The starting design is an antibody Fv, with a heavy chain (HC) and a light chain (LC), set against a YCII-related domain-containing protein from Gammaproteobacteria.

Target: MLYVIYTESLTNYTENKYIFSRTSDLARLQLLQDQGRLLTAGLTPRIDCYDPGKIGFNGYTVIAEFDSLESAQAWIKKNPYIATNNYTKVIVRPYIILLP

Starting design: VH: QVQLVESGGGLVKPGGSLRLSCVSSGFELYEYYNSWVRQAPGGGLEWVANIQAYSNRTYYVDSVKGRFTSSRDNTKNSLFLQLNSLRAEDTGIYYCTRYKIIIENWGQGTLVTVSS VL: DVVLTQSPLSLPVILGQPASISCRSSQSLLDDDDDNWLNWFQQRPGQSPRRLIYKASNRASGVPERFSGSGSGTDFTLEISRVEAEDVGIYYCMQNYRLPWTFGQGTKVEIK

This is the structural model for those sequences.
Amino acid sequence: MLYVIYTESLTNYTENKYIFSRTSDLARLQLLQDQGRLLTAGLTPRIDCYDPGKIGFNGYTVIAEFDSLESAQAWIKKNPYIATNNYTKVIVRPYIILLP
Amino acid sequence: QVQLVESGGGLVKPGGSLRLSCVSSGFELYEYYNSWVRQAPGGGLEWVANIQAYSNRTYYVDSVKGRFTSSRDNTKNSLFLQLNSLRAEDTGIYYCTRYKIIIENWGQGTLVTVSS
Amino acid sequence: DVVLTQSPLSLPVILGQPASISCRSSQSLLDDDDDNWLNWFQQRPGQSPRRLIYKASNRASGVPERFSGSGSGTDFTLEISRVEAEDVGIYYCMQNYRLPWTFGQGTKVEIK
């Protein structure tokens, strides 16, 4: 079934951290997409603006198919940023589409 | 109770067009990863077009990009494949499929023959 | 693209005896969650393909226990422990690790 995975970091990251998110996280997201499991994924800006500039992003949200809640939790824990940092908030919930 | 039924195949000359349909019942097509797979006369299988669950995002194999268009009509619970600029190598049986990790079903196929 | 190579391409079998089909991938199908995205399909004469095995080793619903899958990374095997007459047909491996999803060439299984 689908699960929503929300992440939130307490720190503002440099372009290198953004590149890490784009390089490593995009590869993992691309696998979900190629496997037909990804509904959507997106970044959350730190400020109320489409382009946050150097202020950057506080995390991202993924909605995708997993075998179980435990599998979805295990998947996000293997994210290199999450695996190396203890200050990131992670919420995983079952997700049911109400509207297209 | 789950069914996928392809139609619209036939004989067409090179450069011609066909529109394939897949009518589905017993499930909501929109909730599944939907594909068109073709089987050549020699038996080879090829995923030709994929439509993601809950979206209209599509993928096409390079050999058909720009010539084939796949779409889904959720009100008719139907999948479509528009075949344009057909070539002899497009000849084969075309199946529609639904997919989730544990669940997978195929229709019976519809034959497309491209010959002069 | 991921290329899958099956061996053998033709497999004559004896009823009641075991049979084995190999599939080799041009790149690893193992993700970082330790899942192998390799499937096995059976196509009986005159029928559409059906999935036997998903994620290398899991039997699909309704598939007899005589079918089993094994392997990891680039090397995979489908085994039939005791061949029955209904097992005649063409067997394909298929990867859904990356787009485009691809099939092996097929292995024709027939009774001696």

All structures and binding outcomes here are computed from models of the complex, not measured. Numbering runs sequentially along each chain, and residues without an HC or LC label belong to the target.

LC Asp32 and LC Asp33 form salt bridges with Arg28, while LC Lys55 pairs with Asp67. LC Trp37 and the third LC loop cover the stretch from Leu31 to Arg37. HC Tyr33 rests on Gly36, HC Tyr54 on Leu2, Leu39 and Ile97, and HC Lys100 and HC Ile101 on Glu65. This design is the first template, the best so far on which swaps are made.

## Round 1: LC 32, 33 and 55

Following LC aspartate 32 to glutamate, aspartate 33 to tryptophan and lysine 55 to tyrosine, the binder is predicted to bind far more weakly. The original residues pair with Arg28, Lys78 and Asp67, whereas the variant cannot be placed reliably. Replacing charges with aromatic rings plausibly costs those attractions.

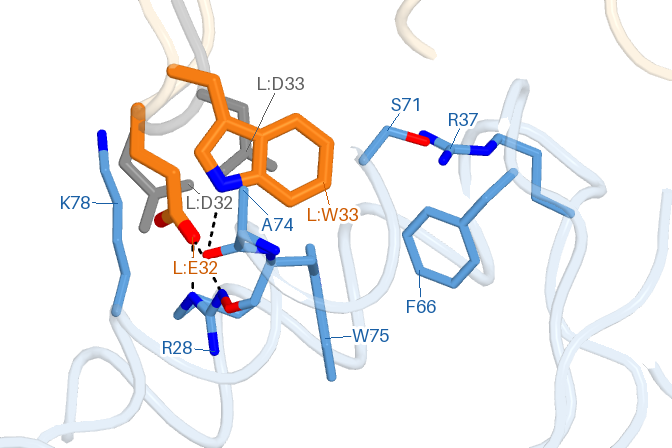
LC aspartate 33 to tryptophan and aspartate 32 to glutamate near Arg28, Trp75 and Lys78, with old side chains gray, new ones orange and target residues blue. These views use one predicted model apiece and draw its polar contacts as dashes; the text counts only contacts that most of the models share.

## Round 2: HC 99, LC 32 and 97

The next variant carries HC tyrosine 99 to arginine, LC aspartate 32 to glutamate and LC tyrosine 97 to threonine, and its predicted binding is on par with the template's. LC Glu32 touches Arg28 without the former salt bridge, LC Thr97 only grazes Leu31, and HC Arg99 finds no steady partner. New contacts, including a hydrogen bond from LC Asn96 to Gln35, may compensate. The template stays.

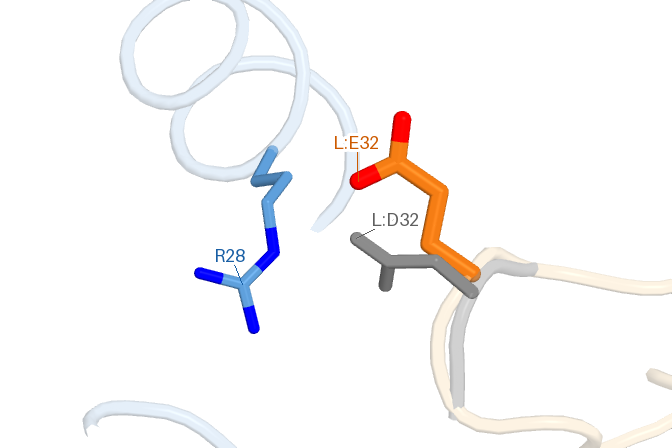
LC aspartate 32 to glutamate beside Arg28.

## Round 3: HC 99, LC 55 and 99

With HC tyrosine 99 to phenylalanine, LC lysine 55 to arginine and LC leucine 99 to methionine in place, the binder is predicted to underperform the template. LC Lys55 and LC Leu99 originally meet Asp67 and Asp34, but no dependable pose now emerges. Even conservative swaps alter shape, though none can be singled out.

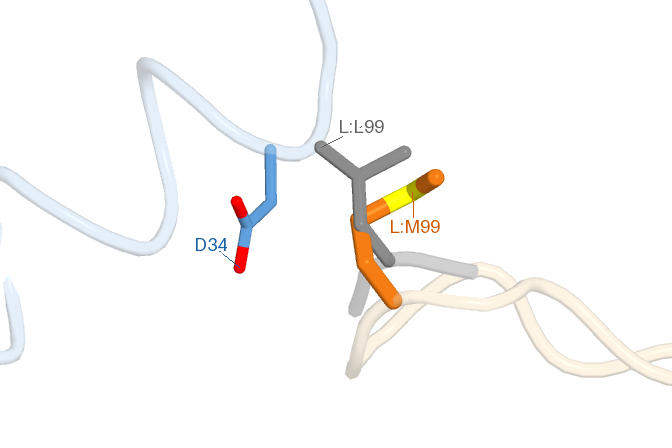
LC leucine 99 to methionine beside Asp34.

## Round 4: HC 52 and LC 98

Consider HC glutamine 52 to histidine with LC arginine 98 to lysine, which together leave predicted binding about the same. Where glutamine only brushes the target, HC His52 hydrogen-bonds to the Gln33 backbone and lies against Asp34. LC Lys98 loses arginine's packing on Leu31 and salt bridge with Asp34. Gain and loss may cancel, and neither swap is kept.

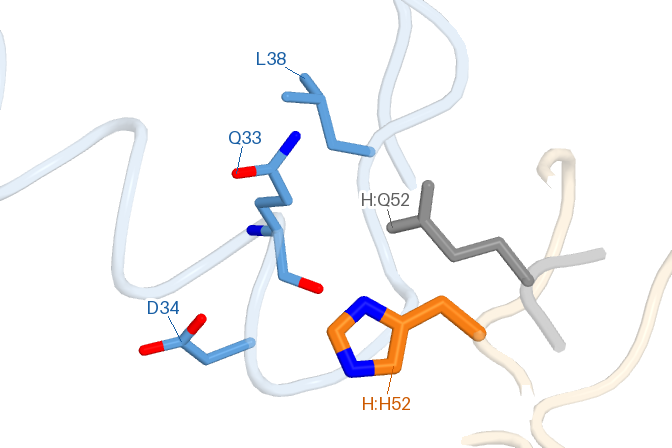
HC glutamine 52 to histidine near Gln33, Asp34 and Leu38.

## Round 5: HC 33, LC 55 and 98

The binder is altered by HC tyrosine 33 to alanine, LC lysine 55 to threonine and LC arginine 98 to tyrosine. Its predicted grip is thereby loosened. The swaps remove a ring from Gly36 and the positive partners of Asp67 and Asp34. Any could matter, since the model settles on no clear arrangement.

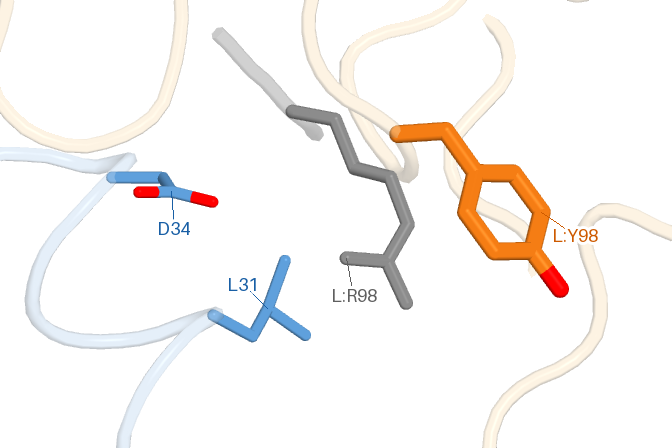
LC arginine 98 to tyrosine near Leu31 and Asp34.

## Round 6: HC 33, LC 96 and 98

Under HC tyrosine 33 to alanine, LC asparagine 96 to serine and LC arginine 98 to lysine, predicted affinity drops sharply, and the pose is again uncertain. LC Lys98 is tolerated in round 4, so suspicion falls on the others. Alanine may be too small to cover Gly36, or serine may disturb the loop beside Asp34 and Gln35.

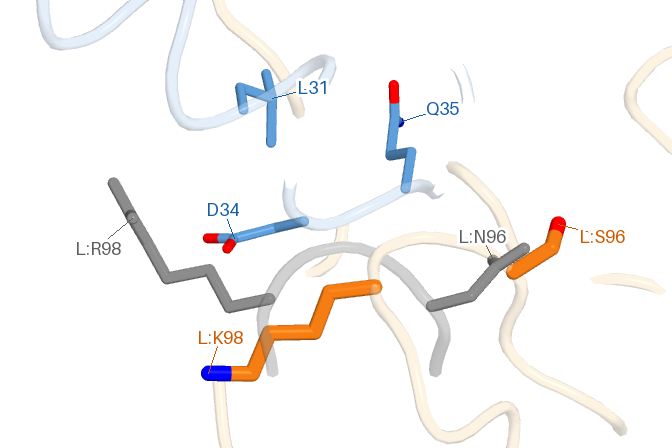
LC arginine 98 to lysine and asparagine 96 to serine near Leu31, Asp34 and Gln35.

## Round 7: HC 33 and 59

Following HC tyrosine 33 to asparagine and tyrosine 59 to asparagine, the binder is predicted to bind more strongly. HC Asn33 keeps the packing on Gly36 and adds a hydrogen bond to its backbone, which an alanine side chain cannot do. HC Gln52 gains a bond to the Gln33 backbone, although LC Asp32 loses its salt bridge. HC 59 has no steady contact either way, making HC Asn33 the likelier contributor. Both swaps enter the template.

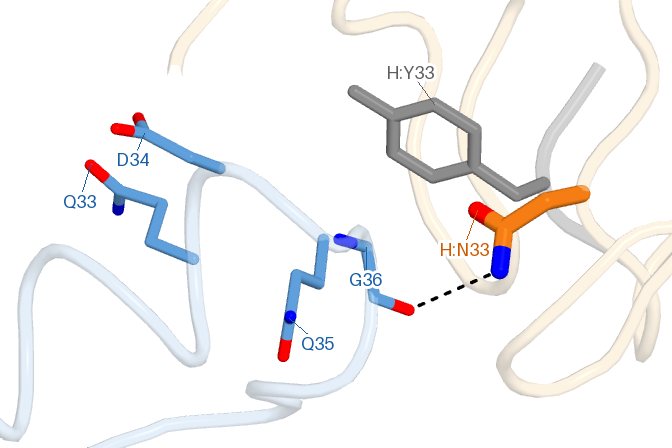
HC tyrosine 33 to asparagine beside target residues Gln33 to Gly36.

## Round 8: HC 30 and 54

This variant combines HC tyrosine 30 to threonine with tyrosine 54 to glycine, and its predicted binding is weaker than the template's. Threonine gives up a light touch on Pro100, and glycine loses most of the packing on Leu2, Leu39 and Ile97. The binder shifts, and HC Asn33 leaves Gly36 for Glu65. Shedding both rings may leave this hydrophobic patch too bare.

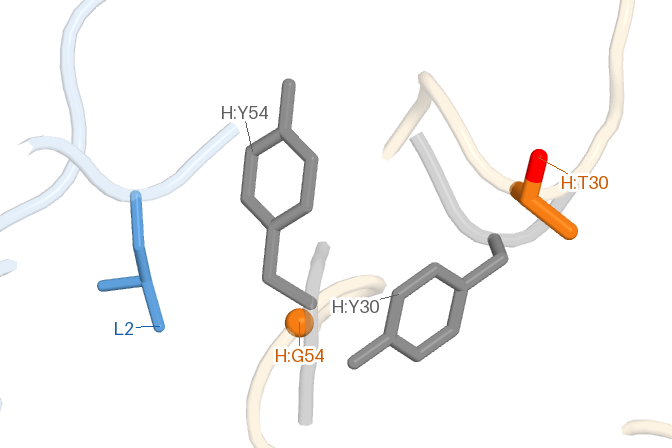
HC tyrosine 54 to glycine and tyrosine 30 to threonine near Leu2, with the old binder laid onto the new pose.

## Round 9: HC 33 and LC 37

With HC asparagine 33 to glutamine and LC tryptophan 37 to tyrosine in place, the binder is expected to fall far short of the template. No reliable pose is found. The longer amide may overshoot the Gly36 backbone, and the smaller ring may cover Gln35 and Arg37 less well.

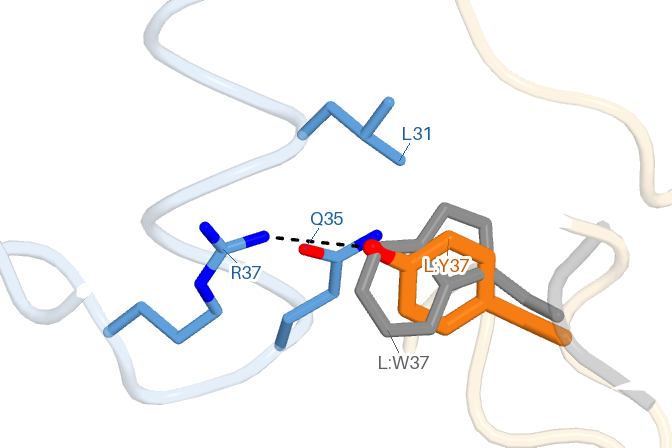
LC tryptophan 37 to tyrosine near Leu31, Gln35 and Arg37.

## Round 10: LC 33 and 37

Consider LC aspartate 33 to phenylalanine with tryptophan 37 to tyrosine, which together greatly worsen predicted binding and leave the pose unresolved. Phenylalanine cannot reproduce aspartate's salt bridge with Arg28. Each swap echoes an earlier setback, at LC 33 in round 1 and LC 37 in round 9, but neither is tested alone.

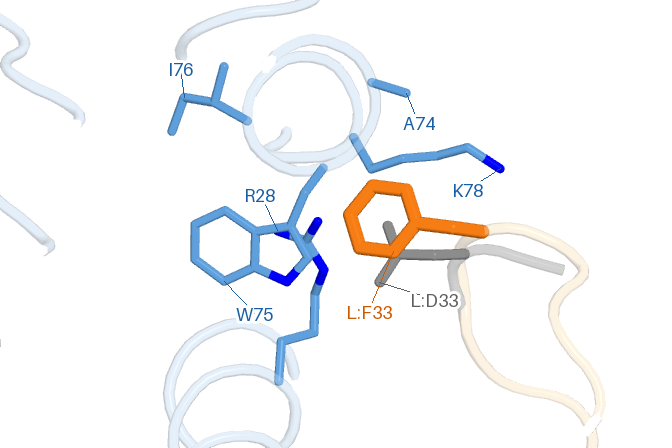
LC aspartate 33 to phenylalanine near Arg28, Trp75 and Lys78, with the variant laid onto the earlier design's pose.

## Round 11: HC 54 and 102, LC 60

The binder is altered by HC tyrosine 54 to glycine, HC isoleucine 102 to lysine and LC alanine 60 to aspartate. Its predicted grip is thereby tightened. Glycine again gives up packing and the pose shifts, separating HC Asn33 from Gly36. This time HC Tyr30 is present and settles on Ile97, while HC Gln52 bonds to the Leu38 backbone. Unlike isoleucine, HC Lys102 reaches Asp67, whose charge suits it. LC 60 stays out of contact. The contrast with round 8 suggests that glycine's effect depends on the accompanying residues. All three swaps are carried forward.

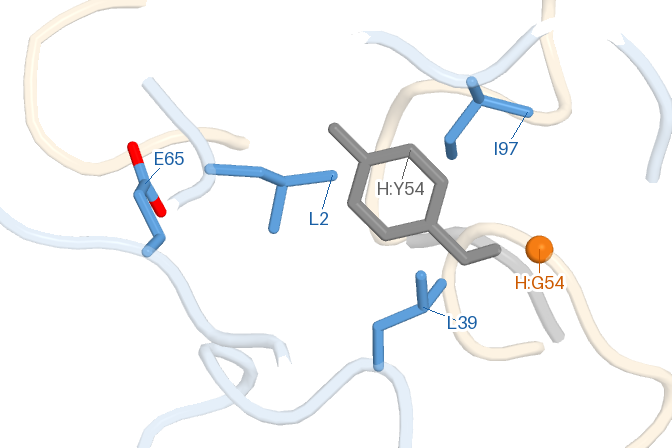
HC tyrosine 54 to glycine near Leu2, Leu39, Glu65 and Ile97.

## Round 12: HC 100 and LC 97

Under HC lysine 100 to asparagine and LC tyrosine 97 to glutamine, predicted affinity holds steady. HC Asn100 still lies against Glu65, suggesting that a positive charge is optional here. LC Gln97 preserves contact with Leu31 and adds a hydrogen bond to Gln35, without evident benefit. The template is unchanged.

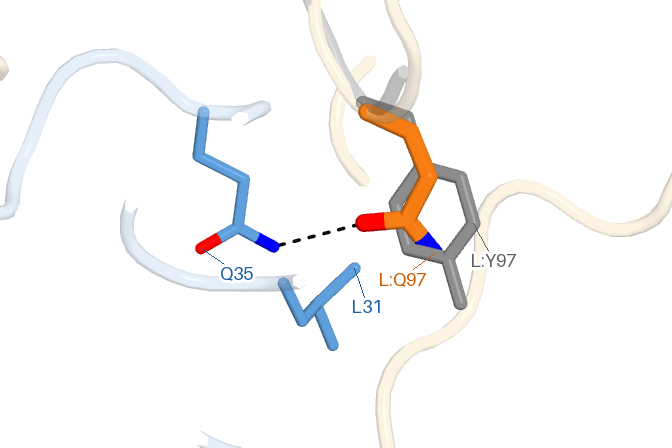
LC tyrosine 97 to glutamine beside Leu31 and Gln35.

## Round 13: HC 100 and 101, LC 97

Following HC lysine 100 to asparagine, HC isoleucine 101 to glutamate and LC tyrosine 97 to serine, the binder is predicted to bind much more weakly. HC Glu101 retains the backbone bond to Glu65 but loses isoleucine's packing on Arg37 and Phe66, and brings negative charge close to Glu65 and Asp67. Since HC Asn100 is tolerated in round 12, repulsion is the likely cause, although LC Serine 97 also loses most contact with Leu31.

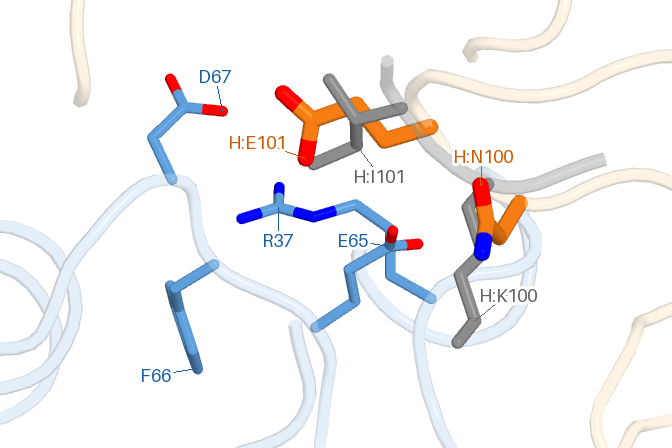
HC isoleucine 101 to glutamate and lysine 100 to asparagine near Arg37, Glu65, Phe66 and Asp67.

## Round 14: HC 57 and 99

Here the variant has HC arginine 57 to proline and tyrosine 99 to glutamate, and its computed binding is weaker than the template's. Proline, like arginine, only skims Gln33, while glutamate loses tyrosine's faint contact with Gln35 and Gly36. HC Asn56 takes over from HC Gln52 at the Leu38 backbone. These small changes do not clearly explain the decline.

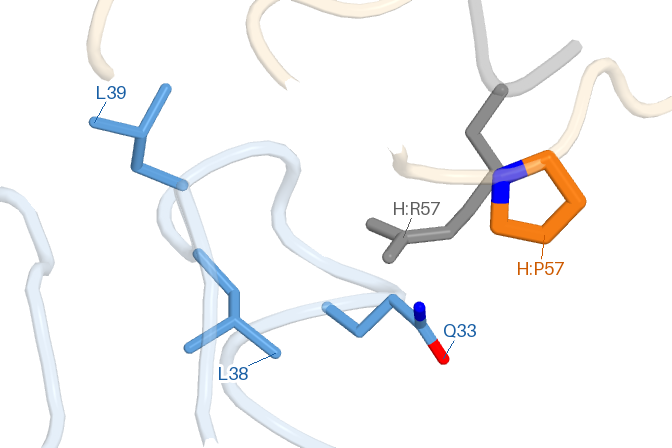
HC arginine 57 to proline near Gln33, Leu38 and Leu39.

## Round 15: HC 104 and LC 31

With HC glutamate 104 to phenylalanine and LC aspartate 31 to leucine in place, the binder is predicted to outperform the template. HC 104 makes no steady contact before or after, and LC 31 remains at the fringe of Leu31, Gln35 and Arg37. Elsewhere, HC Asn33 and HC Tyr99 close onto Gly36 and HC Gln52 bonds to the Leu39 backbone, while salt bridges to Lys78 and Asp34 lapse. The benefit may be indirect, perhaps through loop shape or reduced negative charge. Both swaps are kept.

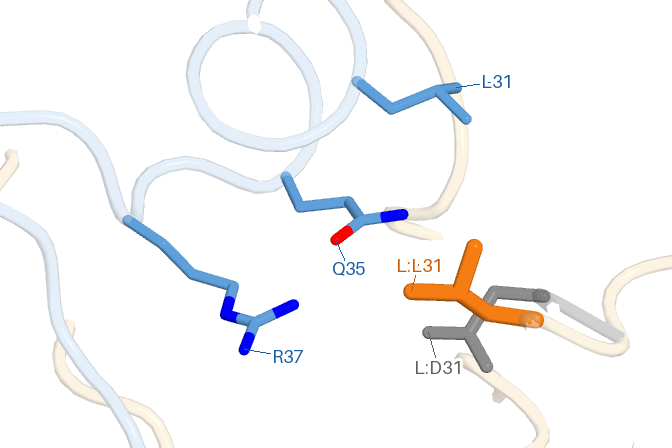
LC aspartate 31 to leucine near target Leu31, Gln35 and Arg37.

## What the target asks of a binder

The best design combines the swaps of rounds 7, 11 and 15. Its predicted binding far exceeds that of the start, though the modelled interface is only moderately certain.

Final design: VH: QVQLVESGGGLVKPGGSLRLSCVSSGFELYEYNNSWVRQAPGGGLEWVANIQAGSNRTNYVDSVKGRFTSSRDNTKNSLFLQLNSLRAEDTGIYYCTRYKIKIFNWGQGTLVTVSS VL: DVVLTQSPLSLPVILGQPASISCRSSQSLLLDDDDNWLNWFQQRPGQSPRRLIYKASNRDSGVPERFSGSGSGTDFTLEISRVEAEDVGIYYCMQNYRLPWTFGQGTKVEIK

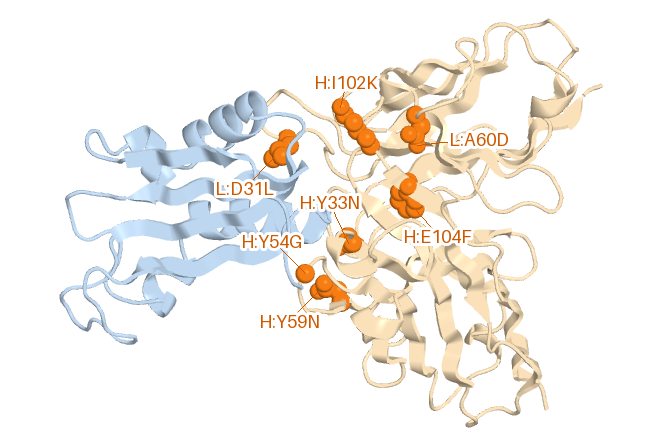
The whole final complex, with the target pale blue, the binder pale orange and side chains that differ from the start as orange spheres.

The predictions favor a close fit along the target's Leu31 to Leu39 stretch. HC Asn33 and HC Tyr99 cover Gly36, and LC Trp37 lays a broad ring over Gln35 and Arg37. Hydrogen-bonding side chains suit the exposed backbone: HC Gln52 at Leu38 and Leu39, LC Asn96 at Gln35, and LC Trp101 at Asp34.

On the flanks, the models favor acidic residues at LC 32 and 33 facing Arg28 and Lys78, and lysine at LC 55 facing Asp67. Hydrophobic HC Ile101 fits against Arg37, Glu65 and Phe66, while HC Tyr30 covers Ile97 and Pro100. HC 100 and LC 97 appear more permissive.

The predictions argue against negative charge at HC 101, aromatics at LC 33, a smaller ring at LC 37, alanine or glutamine at HC 33, replacing LC Lys55, and removing the rings at HC 30 and 54 together. Because every round combines swaps, each of these preferences remains an inference.